Changes to a minibinder against a serine aminopeptidase S33 domain

One arginine stood out at the site: set on a strand of the target, it faced three acidic side chains of the starting binder. The target was a serine aminopeptidase S33 domain-containing protein from Pseudomonadota, and the binder had 83 residues. All structures and binding effects here were computed, and none was measured.

Target sequence: MPSERFEFLGDRGQRLAARLDRPDGRPRATALFAHCFTCGKDVLAASRIAGALVGHGFACLRFDFTGLGASEGEFGNAGFSSNVEDLVAAAACLRERGQVPELMIGHSLGGAAVLAAAAHVPEVRAVATIGAPAEVDHVLHQFGAGLEAIERDGSAEVVLAGRTFTISRSFVEDARAHRLPERLARLGRAILVMHAPTDATVGVDNARAIFDAARHPKSFVALDGADHLLSRPADSRYAAAVIAAWAERYLSPAD

Starting binder: SEQGFFSGPSADDLIQQLMEEFGLTRDEAEDLLDATIADMDENLSDEEYDKFMAELVGAKTFEEFQKTDAFKTFMKNARLALQ

This is the structural model for those sequences.
Amino acid sequence: MPSERFEFLGDRGQRLAARLDRPDGRPRATALFAHCFTCGKDVLAASRIAGALVGHGFACLRFDFTGLGASEGEFGNAGFSSNVEDLVAAAACLRERGQVPELMIGHSLGGAAVLAAAAHVPEVRAVATIGAPAEVDHVLHQFGAGLEAIERDGSAEVVLAGRTFTISRSFVEDARAHRLPERLARLGRAILVMHAPTDATVGVDNARAIFDAARHPKSFVALDGADHLLSRPADSRYAAAVIAAWAERYLSPAD
Amino acid sequence: SEQGFFSGPSADDLIQQLMEEFGLTRDEAEDLLDATIADMDENLSDEEYDKFMAELVGAKTFEEFQKTDAFKTFMKNARLALQ
Repeated sequence: MPSERFEFLGDRGQRLAARLDRPDGRPRATALFAHCFTCGKDVLAASRIAGALVGHGFACLRFDFTGLGASEGEFGNAGFSSNVEDLVAAAACLRERGQVPELMIGHSLGGAAVLAAAAHVPEVRAVATIGAPAEVDHVLHQFGAGLEAIERDGSAEVVLAGRTFTISRSFVEDARAHRLPERLARLGRAILVMHAPTDATVGVDNARAIFDAARHPKSFVALDGADHLLSRPADSRYAAAVIAAWAERYLSPAD
Repeated sequence: SEQGFFSGPSADDLIQQLMEEFGLTRDEAEDLLDATIADMDENLSDEEYDKFMAELVGAKTFEEFQKTDAFKTFMKNARLALQ
């Protein structure tokens, strides 16, 4: 399945690596996908969901956030605000290409990022989250004892998903400054909250919190038997199928 | 020590391995990775896939993963996808 590859300028002018997967002919709509924070295997879920969405007639843009993958920048200095700016830049890139994103999809912290970014992307009609935390600072749990060191020393090395990152105090402060539920209360877009009830990384109560904070139209779908990473291919295919069907009533008319 | 929920090789580790093993550019290795995953997703039973994922997630380093049956399976499927 060949991808169209390009770069766009993200937060602070970093070049970000992007892949656009397309169906044959004219796509039903374009989805913008935001990957998870610390998943060493987040390419699997992103790749599978993008491929499944193409099978449902969507184009799907994936990209590496600042400081990750093939993108420029330093992860430990970027923070959640940088992820939001990168998403807005990705959407602007799609707009310039005539491929406006009507659908945003986010996995894990990427789910929080698409919820935060959607207000700044006028073309987005529908937002889906998969295993998303209700608060941005939820990710700080993964720092463990390193969180105290960062706050005390201004930065520290932290091991995340088997990789070592130098995390700045500003990263931590940025995560704590976001108030996602307040933003959700004002967000006037269709929302689908997807979550595995037994998710061991982000508890399912986060899905309830997102759903409760959001305005209608809003929907919830349980991913029974799935894990946080959607490690089984069938779970990624199911999530994509539900998203495609759900989004249809909120997207622009097909013609 | 045992920190975090998940450990194991990153996509970058796998991409680098494919680049080195098959003499590919990064773009070619990324395409091969996607094709390999798609072929494995179609062809592995649920039991085979669960075993593969357990070894992938359970490895603490990429070097550890390279010693597993999961790595051998991954590389075998990558080679087939190139043909």

Each trial changed the best binder so far, called the parent, which stayed in place unless a replacement is noted. Residues belong to the binder unless marked as the target's.

Trial 1. The predicted affinity conferred by D to W at positions 27 and 41, with L to W at position 56, trailed the parent's by far. No reliable pose emerged. On helix 2, D27 and D41 had formed salt bridges with target R5 and R48, which tryptophan cannot replace.

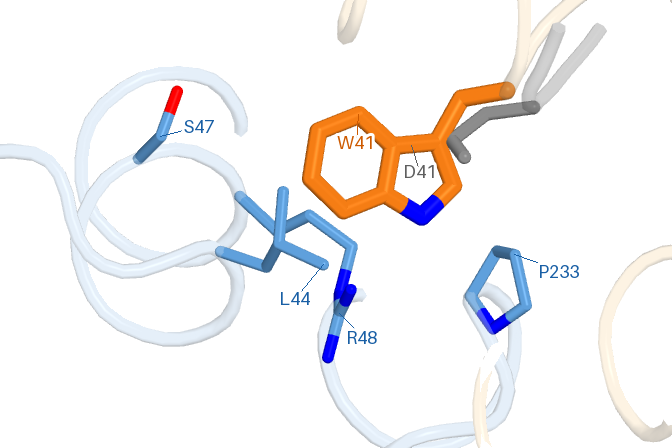
D to W at position 41 near target R48 and P233, with the old side chain gray, the new one orange and target residues blue. Only one of the repeated predictions is pictured each time, with dashes for its possible hydrogen bonds; the discussion ignores those that don't recur across predictions.

Trial 2. With F to Y at position 6, E to L at 30, L to K at 33 and D to S at 34, binding would probably have been severely compromised. The complex could not be modelled confidently. E30 had paired with target R5, and D34 with target R19 and R62, so lost charge was a plausible cause.

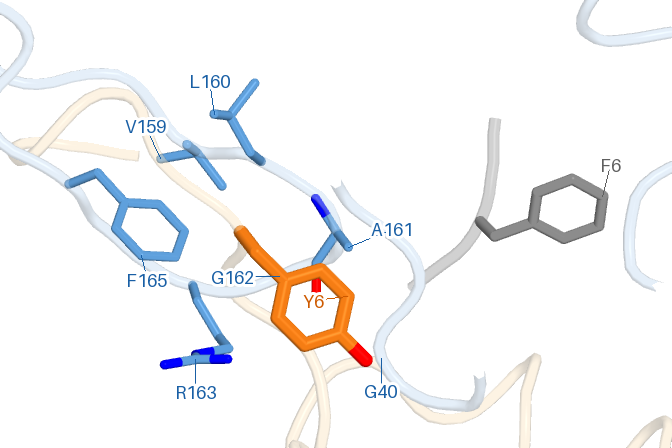
F to Y at position 6, laid onto the parent's pose near target L160 and A161.

Trial 3. Assessed A to S at position 11, D to Y at 12, D to T at 27 and Y to F at 49; the binder was predicted to underperform the parent badly. Its placement was uncertain. The changes removed the salt bridge to target R5 from position 27 and the Y49 hydroxyl, which had hydrogen-bonded to target R48 and S231.

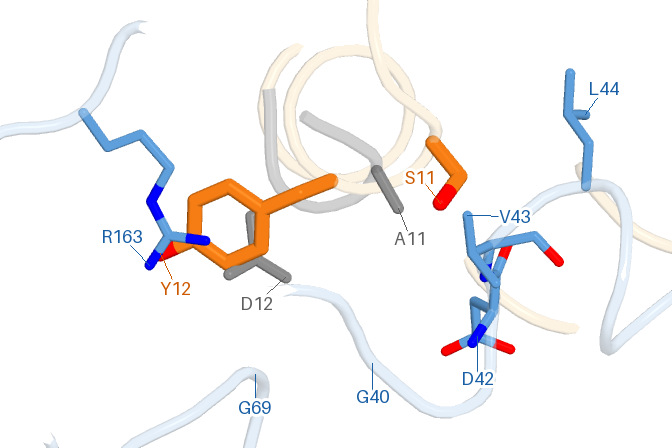
A to S at position 11 and D to Y at 12, near target V43 and G69.

Trial 4. Entry for G to S at position 4, D to N at 27 and L to F at 56. Predicted verdict: improved binder, and the new parent. In the opening loop, S4 gained a backbone hydrogen bond to target T201, and E2 bonded to target H141. N27 still lay against target R5, without the salt bridge, while F56 made no lasting contact. No single change could be credited.

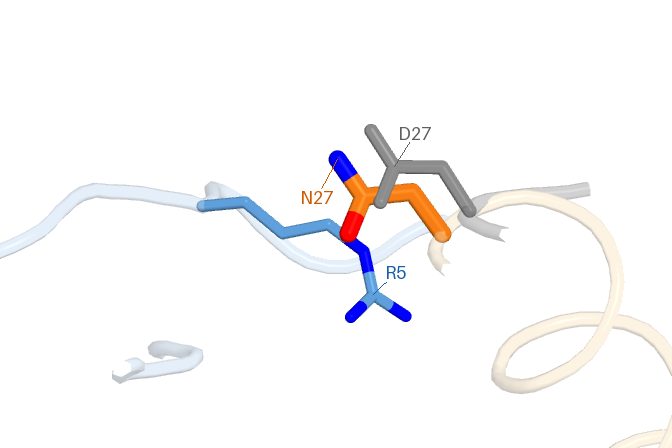
D to N at position 27, beside target R5.

Trial 5. The computed affinity conferred by F to D at position 6, D to H at 31 and D to N at 41 fell far below the parent's. No dependable pose remained to inspect. The variant put charge where F6 had rested on target A161, and removed acids that had paired with target R5, R19 and R48.

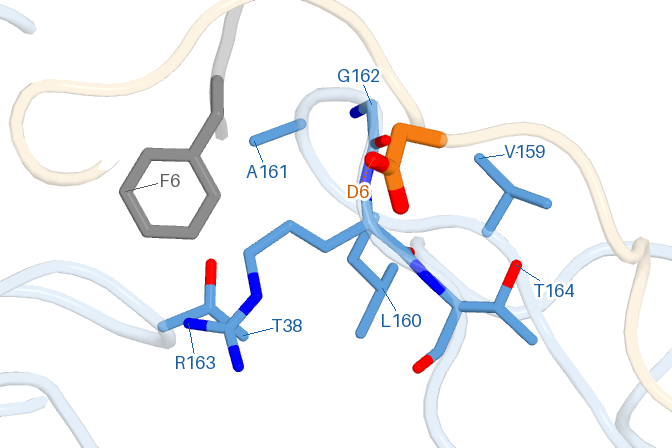
F to D at position 6, laid onto the parent's pose near target A161 and G162.

Trial 6. With A to I at position 11, D to F at 12 and M to F at 53, binding would probably have been compromised. The larger side chains found partners: I11 met target V43 and L44, F12 target G69, and F53 target L229 and S231. However, the opening loop lost contacts with target Q142, A200 and T201, suggesting that added bulk had unseated it.

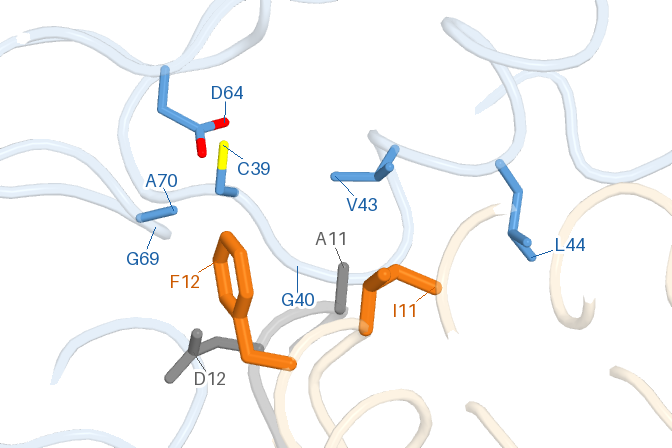
A to I at position 11 and D to F at 12, near target V43, L44 and G69.

Trial 7. Assessed S to T at position 1, I to M at 15, L to F at 33 and D to Q at 41; the binder fell far short of the parent in prediction. No convincing pose appeared. I15 and L33 had lain near target D42, and neutral glutamine could not reproduce the D41 salt bridge to target R48.

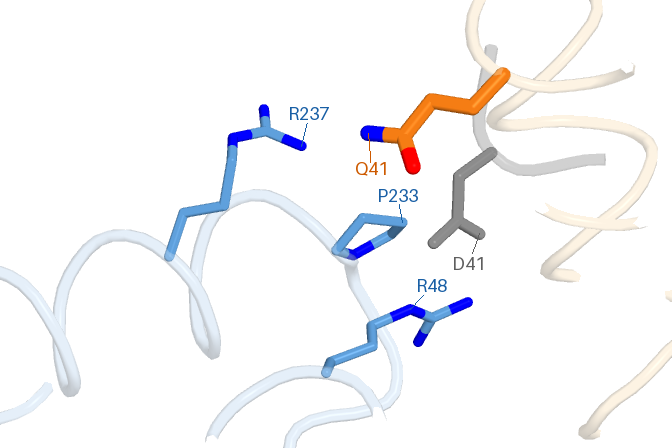
D to Q at position 41, near target R48 and P233.

Trial 8. Entry for E to H at positions 2, F to H at 6 and R to S at 26. Predicted verdict: impaired binder. The pose shifted, and the hydrogen bond from position 2 to target H141 disappeared. The more polar H6 only grazed target G162, where F6 had rested on target A161, and the short S26 no longer reached target A70.

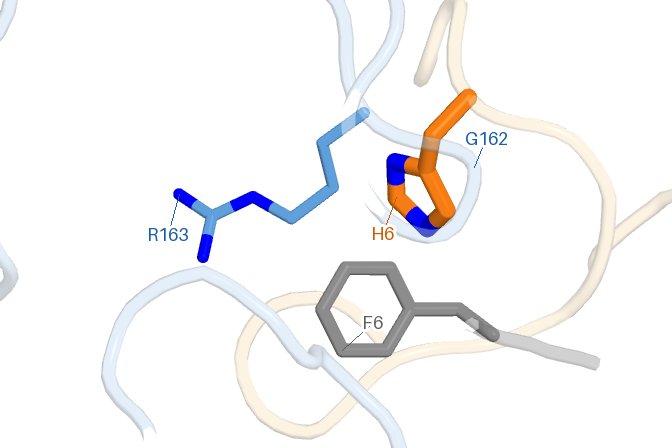
F to H at position 6 near target G162 and R163, with the parent laid onto the new pose.

Trial 9. The expected affinity conferred by Q to K at position 3, F to Y at 6, L to H at 33 and D to Y at 41 lagged far behind the parent's. The pose was unresolved. Every variant replacing F6 or D41 had now fared poorly, though always alongside other changes.

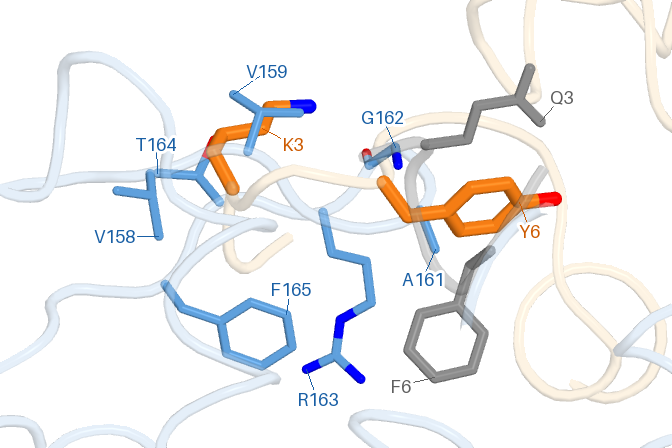
F to Y at position 6 and Q to K at 3, laid onto the parent's pose near target A161 and R163.

Trial 10. With Q to E at position 3 alone, binding would probably have been essentially untouched. The residue left target A200 and brushed target Q142, while E2 lost its bond to target H141. Those contacts appeared dispensable.

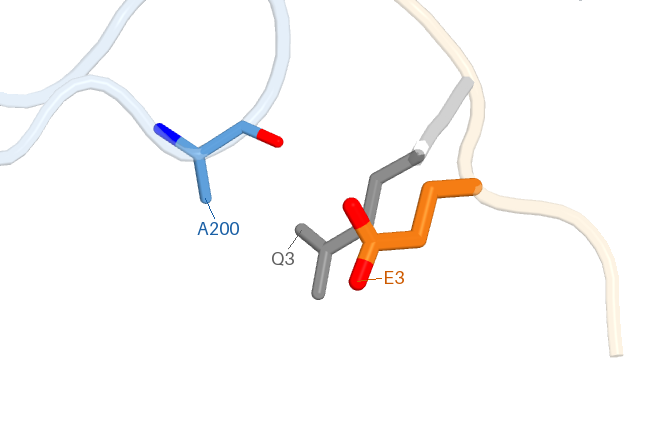
Q to E at position 3, near target A200.

Trial 11. Assessed Y to I at position 49 alone; the binder was predicted to underperform the parent by a wide margin. It had no trustworthy pose. From helix 3, Y49 had rested on target P233 and hydrogen-bonded to target R48 and the backbone of target S231. Isoleucine could offer neither bond, which this parent apparently needed.

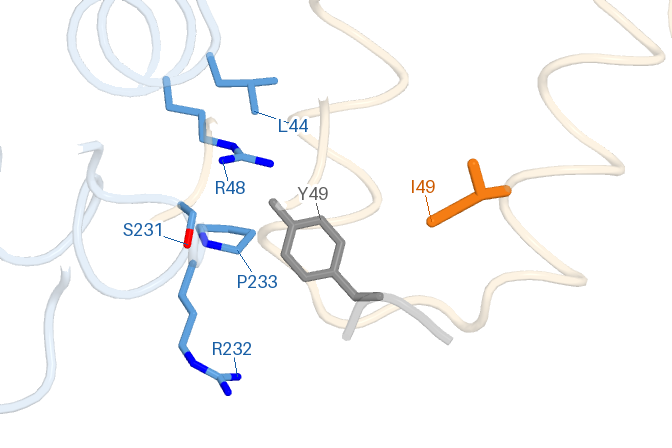
Y to I at position 49, laid onto the parent's pose near target R48, S231 and P233.

Trial 12. Entry for S to G at position 4, N to D at 27 and N to F at 77. Predicted verdict: roughly equivalent binder. D27 recovered its salt bridge to target R5, while the opening loop lost contacts with target F37, A200 and T201, so the effects may have cancelled. Position 77 stayed clear of the target.

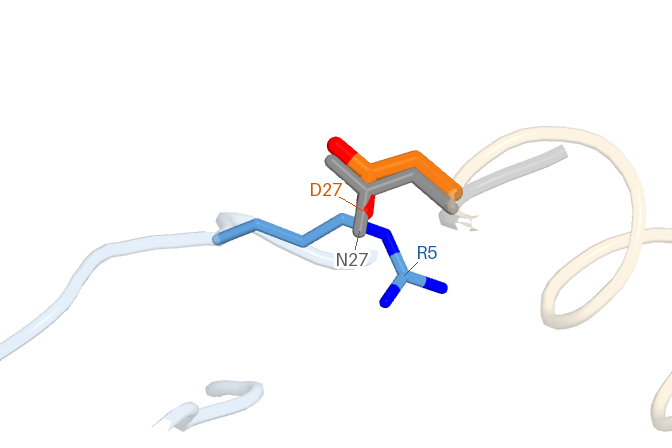
N to D at position 27, beside target R5.

Trial 13. The modelled affinity conferred by E to D at position 2, S to R at 7 and D to N at 13 trailed the parent's. None of the new residues held a contact. The shorter D2 missed target H141, and Q3 left target A200. Similar losses had been tolerated in trial 10, so the contacts did not fully explain the decline.

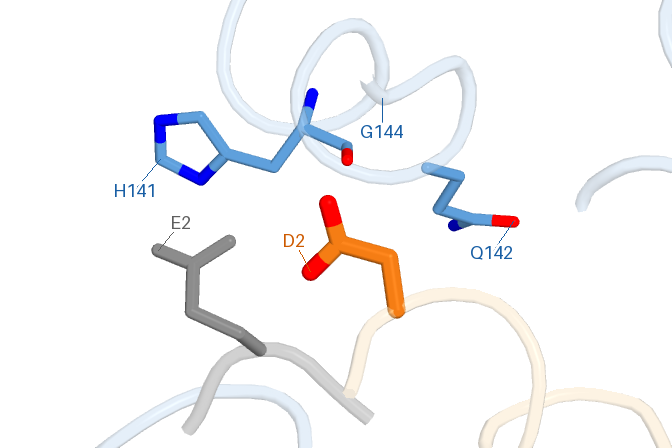
E to D at position 2 near target H141, with the parent laid onto the new pose.

Trial 14. With S to M at position 4, D to F at 50 and K to G at 60, binding would probably have been greatly compromised. No pose was credible. S4 had bonded through its backbone to target T201, and D50 had paired with target R232. Crowding in the loop or the lost charge could have been responsible.

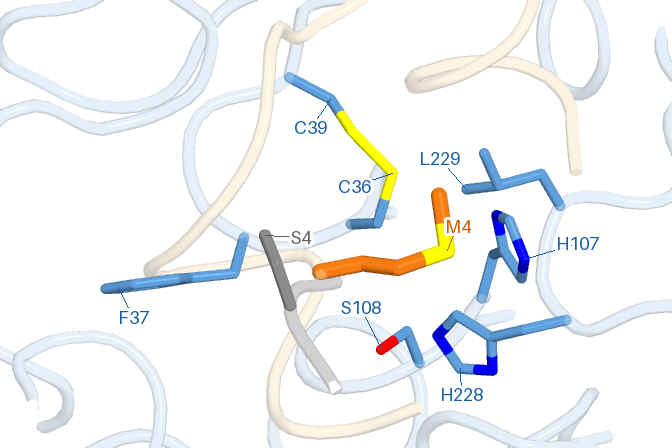
S to M at position 4, laid onto the parent's pose near target F37, S108 and H228.

Trial 15. Assessed P to F at position 9 alone; the binder was predicted to outperform the parent, and replaced it. P9 had made no lasting contact, and F9 only skimmed target G40, K41, A161 and G162. Nearby, F6 gained packing against target Q142 and L160, although S4 and F5 gave up some contacts. Removing proline's backbone constraint may have let the loop settle better.

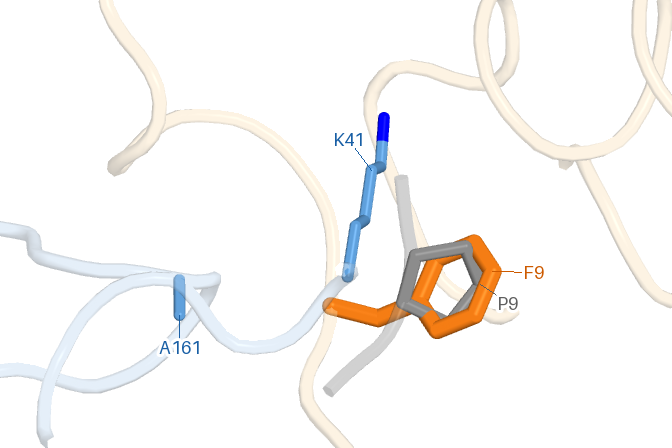
P to F at position 9, near target K41 and A161.

Trial 16. Entry for E to S at position 2, Q to E at 3, Y to I at 49 and G to S at 58. Predicted verdict: improved binder, carried forward. E3 retained the backbone hydrogen bond to target A200, while S2 and S58 made only glancing contacts. I49 kept the packing on target P233 but lost both of tyrosine's hydrogen bonds. That change had been very costly in trial 11. The rearranged loop or the accompanying changes may have compensated, but the contacts did not settle why.

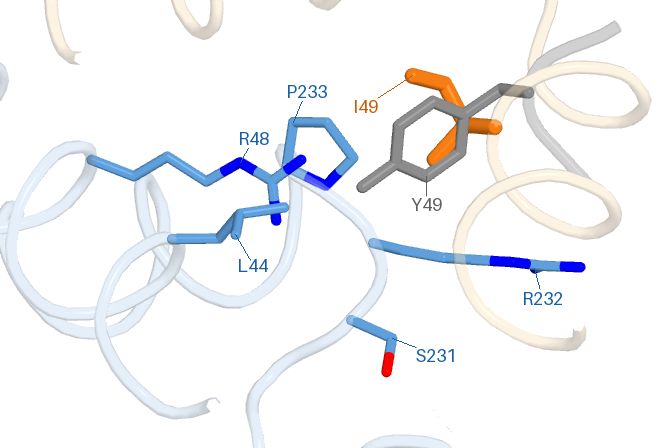
Y to I at position 49, near target R48, S231 and P233.

The best design came from trial 16 and also carried the changes of trials 4 and 15. It had a confidently modelled interface and was predicted to bind far better than the start.

Final binder: SSESFFSGFSADDLIQQLMEEFGLTRNEAEDLLDATIADMDENLSDEEIDKFMAEFVSAKTFEEFQKTDAFKTFMKNARLALQ

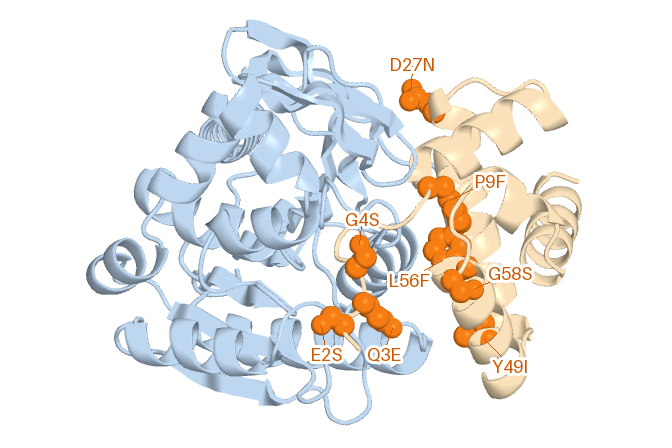
The final complex, with the target pale blue, the binder pale orange and side chains that differ from the start as orange spheres.

The predictions favored acids facing the target's arginines: E30 and D31 at target R5, D31 and D34 at target R19, D34 at target R62, D41 at target R48 and D50 at target R232. Every variant removing one of these fared far worse, although none was tested singly. Position 27 accepted either D or N.

They also favored an opening loop with F rather than P at position 9, and with hydrophobic rings at 5 and 6. In the final model, F5 lay against target L109, V139 and V202, and F6 against target F143 and L160, while the loop's backbone bonded to target A161, G162 and A200. I37, M53 and F56 covered target L44, and position 49 supplied packing on target P233, needing tyrosine only in some contexts. The models argued against stripping the paired acids, making position 6 more polar, or enlarging positions 11, 12 and 53 together.